Reshaping a nanobody against a BolA-like protein

The target is a BolA-like protein from Legionellales, and the binder is a 117-residue nanobody. Nothing here is measured in the laboratory: all structures and effects on binding are computed predictions.

Target sequence: MLKNEEIEQQFKAIDDVFYVKVDGDGYHYQITIVSDIFLNKPKVARQQWVYAQLKELITTGKLHAINMKTWTKEEWGGQHG

Starting nanobody: QVQLQESGGGLVEAGGSLRLSCLGSGLTSSNNAMGWFRQAPGKEREFVASINWEKDIINYADSVKGRFTISRDNAKNTVYLQMSSLKPEDTAVYYCAGPGPGPGPVWGQGTQVTVSS

Co-folded model of the target and the binder:
């Protein structure tokens, strides 16, 4: 079972990631990433970047059910708590 | 739970300075980032500045670079926004934002900044 904190640490190590939060039950995961690396990128490109960071976990079968929120800082600030 | 409280707003003449404070409580080890946003009447809330103190990352909106400085006092769980060379277009309600229980941010109640010419 892959811990939420282990997934978070992979993104926290990336300099351009402002904030990461992972909520998961060990099988289904919700990953929230806030970064301006997403500026001017469509949702598909943002998701591809996230999958690239998780490639090893996905290809080894440790991680397979992911839902994601990929926001710039300004987009994150547009969310109502 | 994370709770945020802004203070330091007020009325100031153009060219003046203010320091805003955001006191955070209920922070956990995963709560390592905060930002300042502002909303002028009739406009959408916009990004002003952000700080991730675990990673030592600070960012500013282009409109405030060189005039505003974000900082943190770890001992007081407080994030500051030092504003100088204020302009009438900086007039807005300023909000601090931090990580919440869901994907989106938790917000303070806001503090009004009014810059007169």
């Amino acid at each position: 079972m892959l811990k939420n904190e282990e997934i978070e640490q992979q993104f926290k190590a990336i300099d351009d990631v402002f904030y990461v939060k992972v909520d998961g039950d060990g099988y289904h995961y919700q990953i929230t990433i806030v970064s301006d690396i997403f500026l001017n990128k469509p949702k598909v490109a943002r998701q591809q970047w996230v999958y690239a960071q998780l490639k090893e976990l996905i290809t080894t079968g440790k991680l397979h059910a992911i839902n994601m929120k990929t926001w710039t800082k300004e987009e994150w600030g547009g969310q109502h708590g | 739970q994370v709770q945020l409280q802004e203070s330091g707003g007020g009325l100031v003449e153009a060219g003046g300075s203010l320091r805003l404070s955001c006191l955070g409580s209920g922070l956990t080890s995963s709560n390592n980032a905060m930002g300042w946003f502002r909303q002028a009447p009739g406009k959408e809330r916009e990004f002003v500045a952000s700080i991730n103190w675990e990673k030592d990352i600070i960012n500013y909106a282009d409109s405030v670079k060189g005039r505003f400085t974000i900082s943190r006092d770890n001992a007081k769980n407080t994030v500051y926004l030092q504003m100088s060379s204020l302009k009438p277009e900086d007039t807005a309600v300023y909000y601090c934002a931090g990580p919440g229980p869901g994907p989106g941010p938790v917000w303070g109640q806001g503090t009004q900044v009014t810059v007169s010419s």

The site spans target strands carrying Phe18, Tyr19, Lys21, Thr32, Lys69 and Trp71, helices carrying Lys12, Lys73, Trp76 and Gly77, and loops around Asp15 and Gln79. Numbering is sequential along each chain, without an antibody scheme. Each mutant is built from, and compared with, the best design so far, called the template.

1. Problem: Binder Asn32, in CDR1, has no lasting target contact, while Pro105, in CDR3, rests against target Trp76 and Gln79. What do N32G and P105L do? Solution: The pair is predicted to weaken binding. No reliable complex emerges, so new contacts cannot be read. Both substitutions free the backbone, which may loosen the loops.

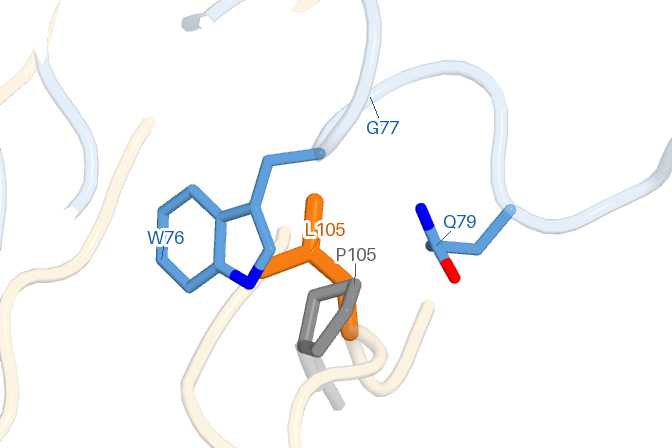
P105L beside target Trp76, Gly77 and Gln79, with the old side chain gray, the new one orange and target residues blue. In every panel, a dashed line is a polar contact in that particular model; some don't hold up in repeat predictions, and the text doesn't count them.

2. Problem: In CDR3, Pro101 grazes target Lys21, and Pro105 lies on target Trp76 and Gln79. How does a mutant with P101K and P105Y fare? Solution: It is a far poorer predicted binder, with an uncertain placement. Losing two prolines may relax the loop, and the new lysine could repel target Lys21.

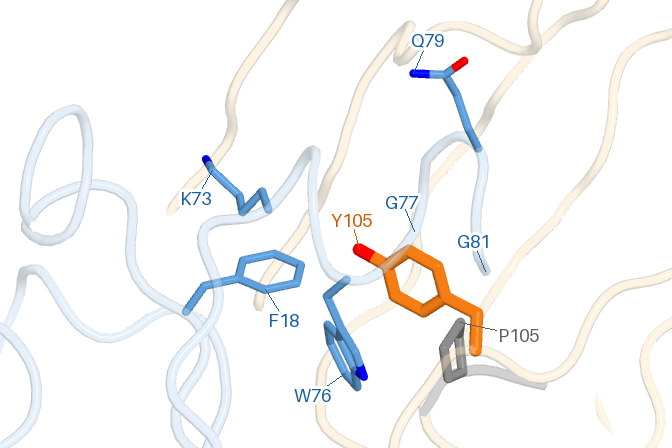
P105Y with target Trp76, Gly77, Gln79 and Gly81.

3. Problem: Ile57, in CDR2, leans on target Asp15, and Pro99, in CDR3, on target Tyr19. What follows from I57L and P99I? Solution: Together they are predicted to weaken binding, and the model cannot dock the mutant convincingly. All these side chains are nonpolar, so shape or backbone restraint may matter more than hydrophobicity.

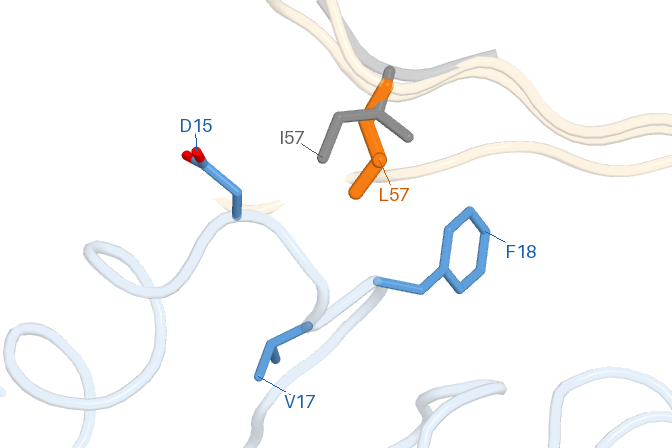
I57L overlaid near target Asp15, Val17 and Phe18.

4. Problem: In CDR2, Ile57 touches target Asp15, and Asn59 hydrogen-bonds to target Lys73. What happens with I57K and N59E? Solution: This mutant is a better predicted binder and becomes the template. Lys57 hydrogen-bonds to the backbone of target Lys12 and Ile14, and Glu59 forms a salt bridge with target Lys73. Binder Phe37 and Ala97 also meet target Trp76. Charged side chains seem suited to this polar patch, though their separate contributions are unknown.

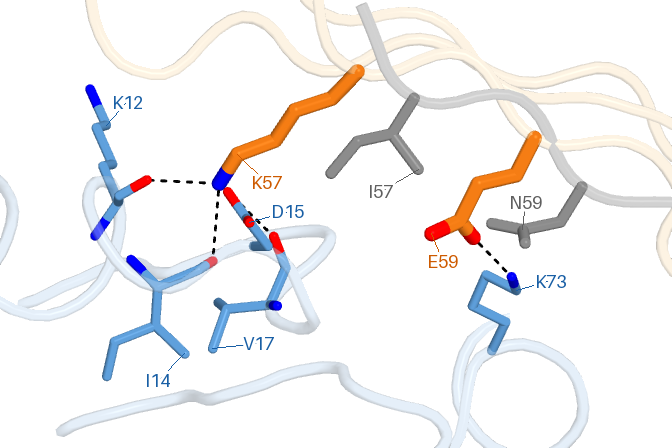
I57K and N59E with target Lys12, Ile14, Asp15 and Lys73.

5. Problem: In the template's CDR1, Asn31 hydrogen-bonds to the backbone of target Val20, and Ala33 sits against target Phe18 and Tyr19. What is the effect of N31S and A33Y? Solution: The substitutions are predicted to weaken binding, so the template stays. Ser31 loses the hydrogen bond, while Tyr33 keeps both aromatic neighbors and reaches target Trp76. A bulky ring with a polar tip may fit awkwardly despite its reach.

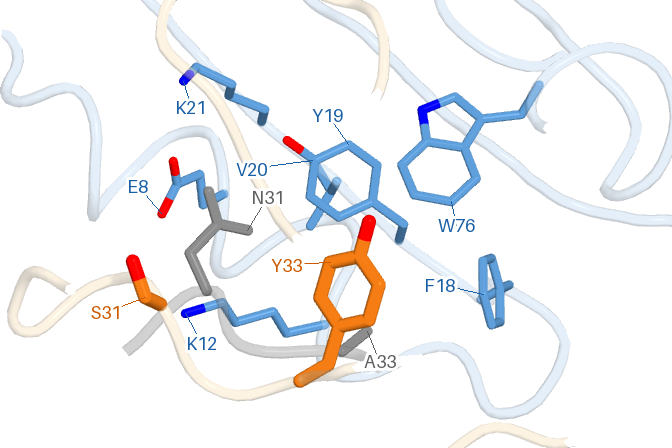
A33Y and N31S with target Phe18, Tyr19, Val20 and Trp76.

6. Problem: In CDR3, Pro103 nestles against target Thr32, Lys69 and Trp71, and Pro105 against target Trp76 and Gln79. Where do P103N and P105S lead? Solution: They give a poorer predicted binder. Asn103 leaves target Lys69 and Trp71 and hydrogen-bonds to target Asp23 and Thr32, while Ser105 bonds to the backbone of target Trp76 and Gly77. Polar groups already bond well with water, so these gains may not repay the lost rings.

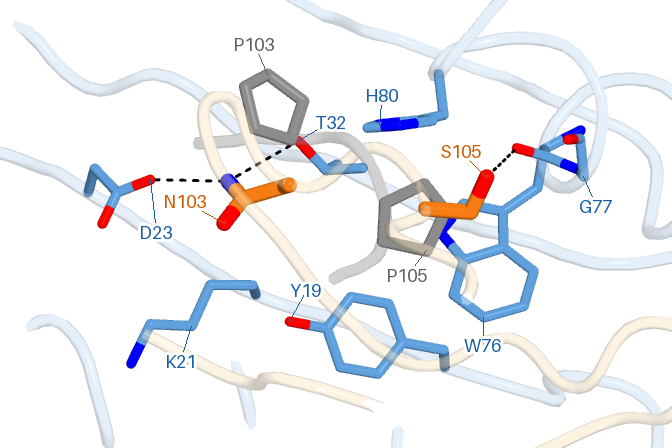
P103N and P105S with target Asp23, Thr32, Trp76 and Gly77.

7. Problem: Binder Asn31 bonds to the target's Val20 backbone, and Pro105 covers target Trp76 and Gln79. What about N31S with P105G? Solution: Binding is predicted to weaken. The nanobody shifts, with Ser31 meeting target Lys12 and Gly105 only skimming target Tyr19 and Trp76. Binder Pro103 leaves target Lys69 and Trp71, and binder Glu46 approaches the like-charged target Glu74. A flexible glycine may fail to hold CDR3 in place.

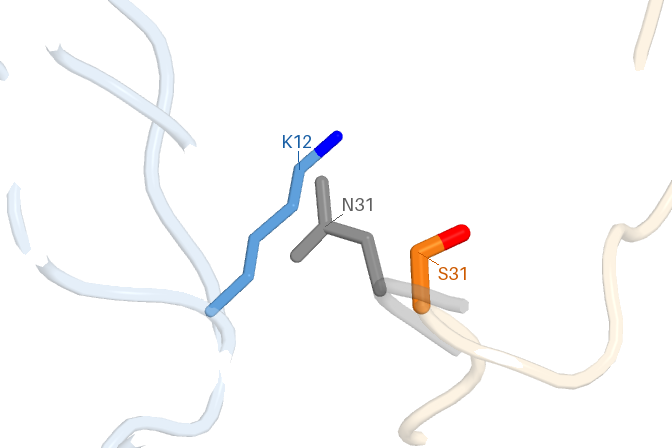
N31S near target Lys12, with the two binders overlaid.

8. Problem: Met34, in CDR1, brushes target Phe18, and Gly104, in CDR3, brushes target Trp71, Trp76 and Gln79. How do M34Y and G104A affect the design? Solution: Predicted binding is essentially unchanged, and the template stays. Tyr34 remains at the fringe of target Phe18, and Ala104 adds only faint contact with target His80 and Gly81. Both positions appear peripheral.

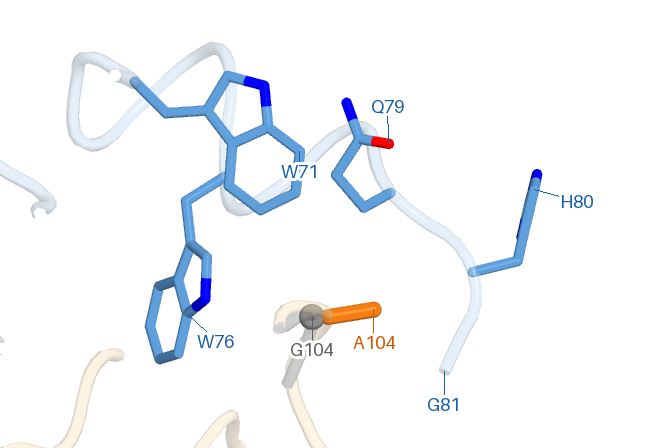
G104A with target Trp71, Trp76, Gln79, His80 and Gly81.

9. Problem: In CDR3, Gly98 lightly touches target Trp76, and Gly102 target Lys21. What results from G98F and G102E? Solution: The mutant is a much poorer predicted binder and finds no dependable position on the target. Glycine permits tight turns and close approach, which either new side chain could obstruct.

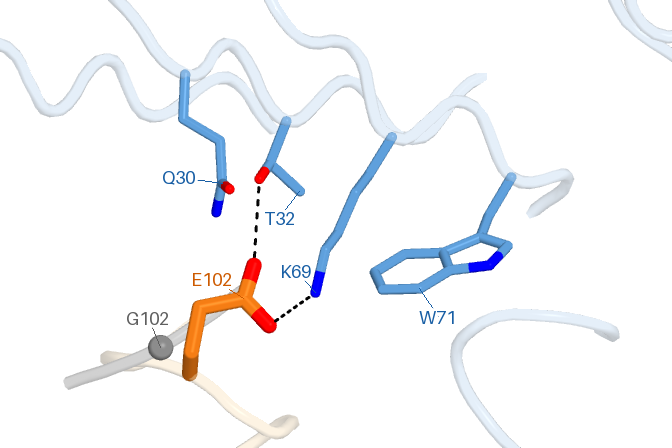
G102E with target Gln30, Thr32, Lys69 and Trp71.

10. Problem: Ser50, in CDR2, lies against target Phe18, and the backbone of Gly100, in CDR3, hydrogen-bonds to target Lys21. How does the interface respond to S50Y and G100R? Solution: The pair is predicted to weaken binding greatly, leaving the complex poorly defined. Both replace small residues with large ones, so crowding is plausible.

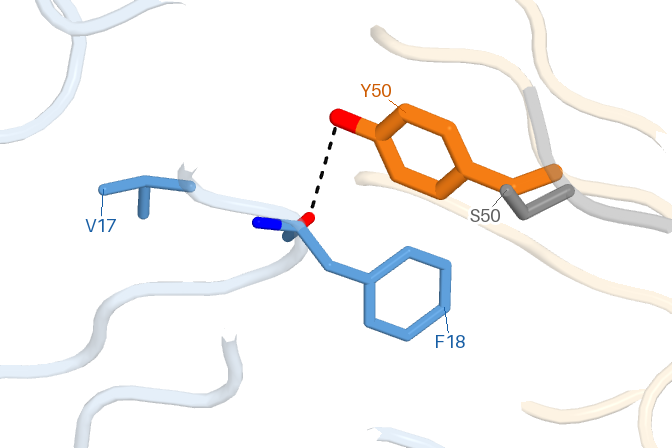
S50Y beside target Val17 and Phe18.

11. Problem: Binder Ala33 contacts target Phe18 and Tyr19, while Gly104 skirts target Trp71, Trp76 and Gln79. What comes of A33F and G104Y? Solution: The mutant is a comparable predicted binder and is not kept. Phe33 extends to target Trp76, which binder Ala97 no longer touches, and Tyr104 settles against target Trp71, Gln79, His80 and Gly81. The added contact brings no net gain, although opposing effects could be cancelling.

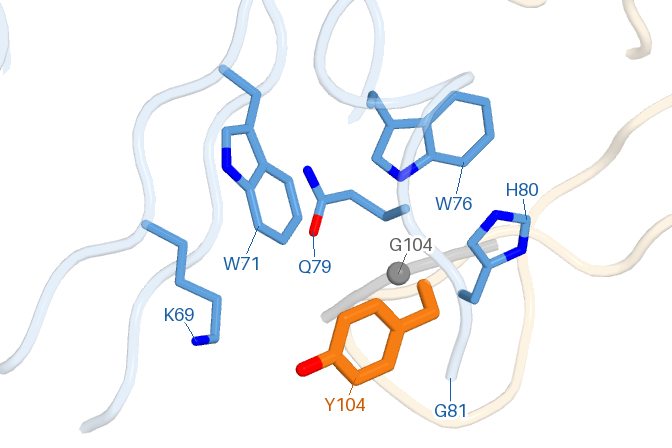
G104Y with target Trp71, Gln79, His80 and Gly81.

12. Problem: Binder Asn31 bonds to the backbone of target Val20, and Ala33 adjoins target Phe18 and Tyr19. What do N31S and A33P do? Solution: They are predicted to strengthen binding greatly, and both enter the template. Ser31 has no lasting contact, Pro33 keeps both aromatic neighbors, and framework Phe47 gains target Phe18. This mutant differs from mutant 5 only at position 33, so proline clearly outperforms tyrosine here. Its compact ring may stiffen CDR1 without crowding the target, though its gain over alanine is not isolated from N31S.

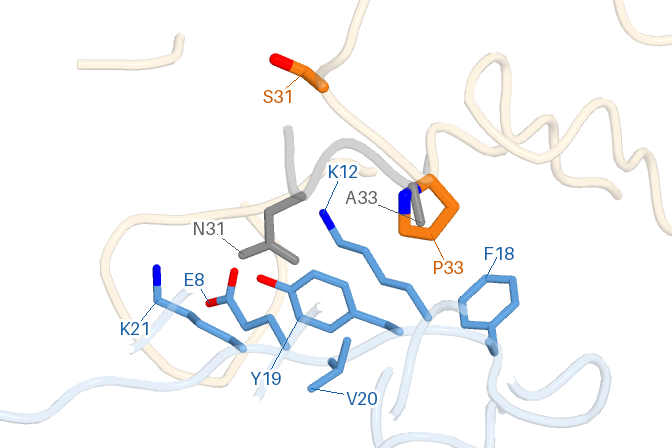
A33P and N31S with target Phe18, Tyr19 and Val20.

13. Problem: Binder Gly100 now grazes target Tyr19 and Lys21. Pro103 rests on target Thr32, Lys69 and Trp71, and its backbone bonds to target Trp76. How do G100R and P103N fare? Solution: The result is a far poorer predicted binder with no trustworthy docking. Arginine brings bulk and positive charge near target Lys21, while asparagine removes a rigid contact. Either could be responsible.

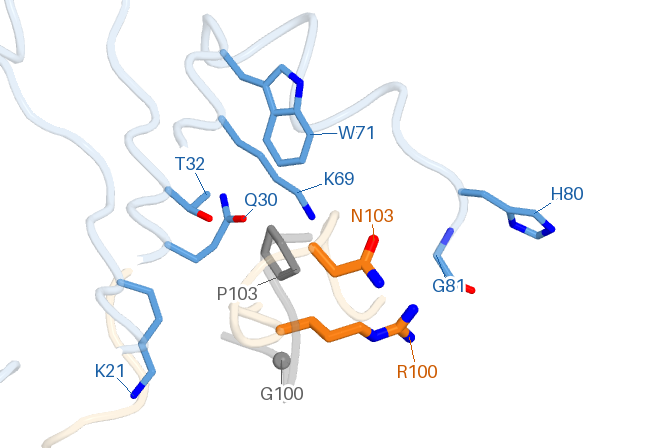
P103N and G100R with target Lys21, Thr32, Lys69 and Trp71.

14. Problem: Lys55, in CDR2, hydrogen-bonds to the backbone of target Lys12, Ile14 and Val17, while Gly100 skims target Tyr19 and Lys21. What follows from K55S and G100Q? Solution: Binding is predicted to weaken sharply, and the arrangement becomes uncertain. Serine is probably too short to replace lysine's bonds. Position 100 may also dislike any large side chain, since glutamine is uncharged.

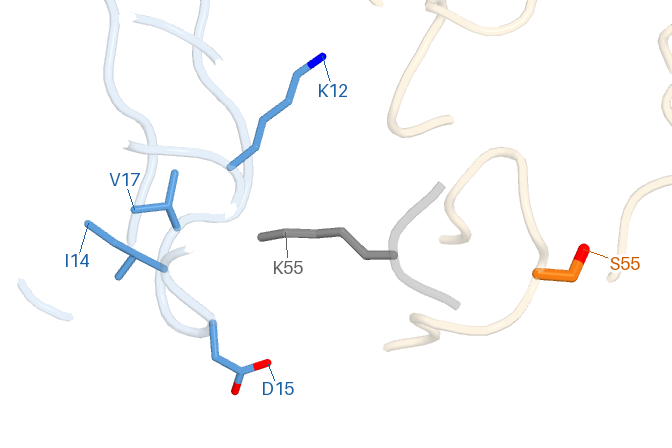
K55S overlaid near target Lys12, Ile14, Asp15 and Val17.

15. Problem: Binder Ser50 touches target Phe18, and Gly98 just reaches target Trp76. What happens with S50D and G98D? Solution: This is a much poorer predicted binder, which the model cannot place with confidence. Burying carboxylates beside aromatic rings would cost them their surrounding water, a possible explanation.

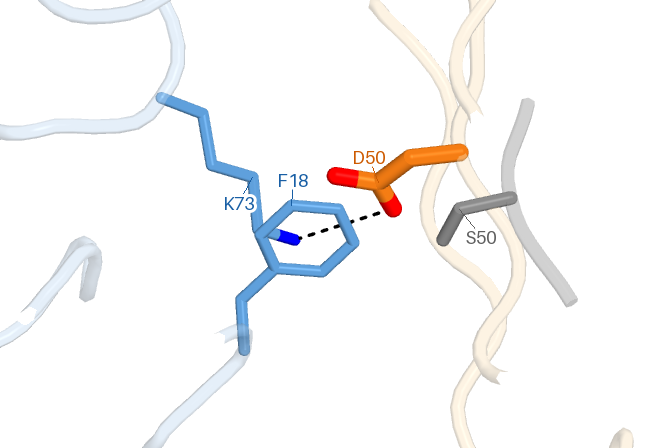
S50D with target Phe18 and Lys73.

16. Problem: In CDR2, neither Trp53 nor Ile58 keeps a contact with the target. What is the effect of W53L and I58T? Solution: The pair is predicted to strengthen binding and joins the template. Leu53 and Thr58 also stay clear of the target, so contacts do not explain the gain. An indirect effect on loop shape is possible.

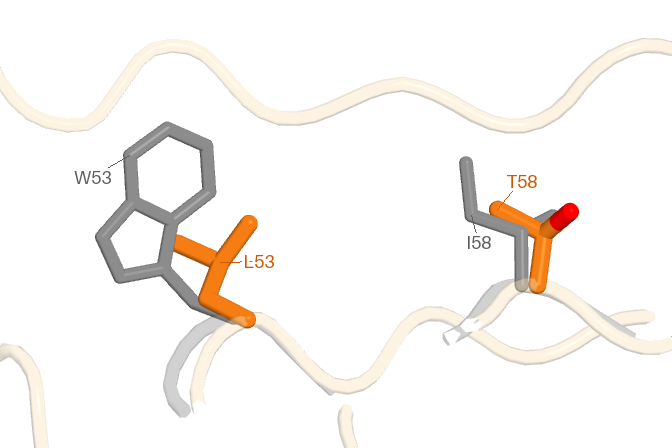
W53L and I58T, with no target residue close enough to be drawn.

17. Problem: Binder Gly98 brushes target Trp76. Pro105 lies on target Trp76 and Gln79, and its backbone bonds to that of target Gly81. What do G98N and P105D produce? Solution: They are predicted to weaken binding greatly, and no credible complex forms. Both put polar side chains near the tryptophan and may disturb the turns of CDR3.

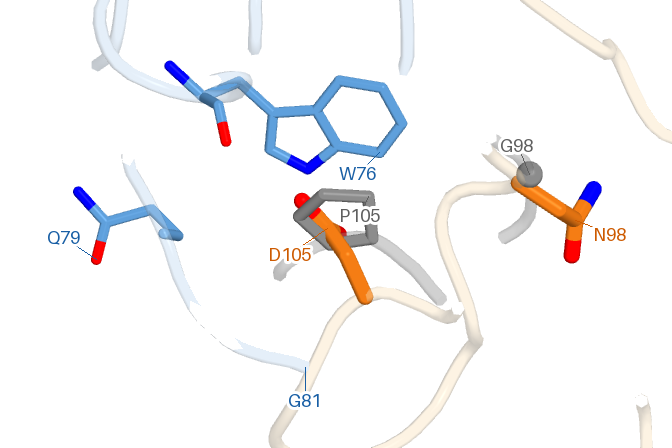
P105D and G98N overlaid near target Trp76, Gln79 and Gly81.

The best design is mutant 16, carrying N31S, A33P, W53L, I57K, I58T and N59E. It is a far better predicted binder than the start, with a confidently modelled interface.

Final nanobody: QVQLQESGGGLVEAGGSLRLSCLGSGLTSSSNPMGWFRQAPGKEREFVASINLEKDKTEYADSVKGRFTISRDNAKNTVYLQMSSLKPEDTAVYYCAGPGPGPGPVWGQGTQVTVSS

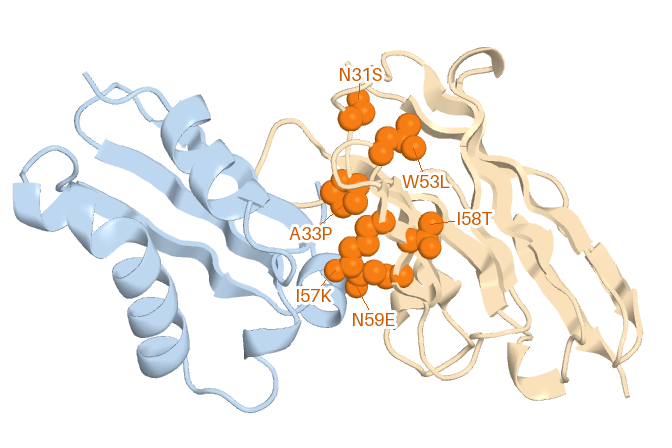
The final complex, with the target pale blue, the binder pale orange and the side chains that differ from the start as orange spheres.

What does this target want? The predictions favor compact binder residues against its Phe18 and Tyr19: Pro33, Ser50 and Pro99. They favor long, charged side chains in CDR2. In the final model, Lys55 bonds to the target backbone, while Glu54, Lys57 and Glu59 form salt bridges with target Lys12, Asp15 and Lys73, respectively.

In CDR3, they favor Pro103 against target Thr32, Lys69 and Trp71, and Pro105 against target Trp76 and Gln79. The framework's aromatic Phe37, Phe47 and Trp107 complete the surface, covering target Phe18, Lys73, Trp76 and Gly77.

The predictions argue against replacing the CDR3 prolines, adding side chains at binder Gly98, Gly100 or Gly102, shortening Lys55, or putting bulk or negative charge at position 50, whereas position 104 appears tolerant. Because the substitutions come in pairs, these warnings are inferences. Overall, the predictions favor well-shaped loops and matched charges over simply adding contact.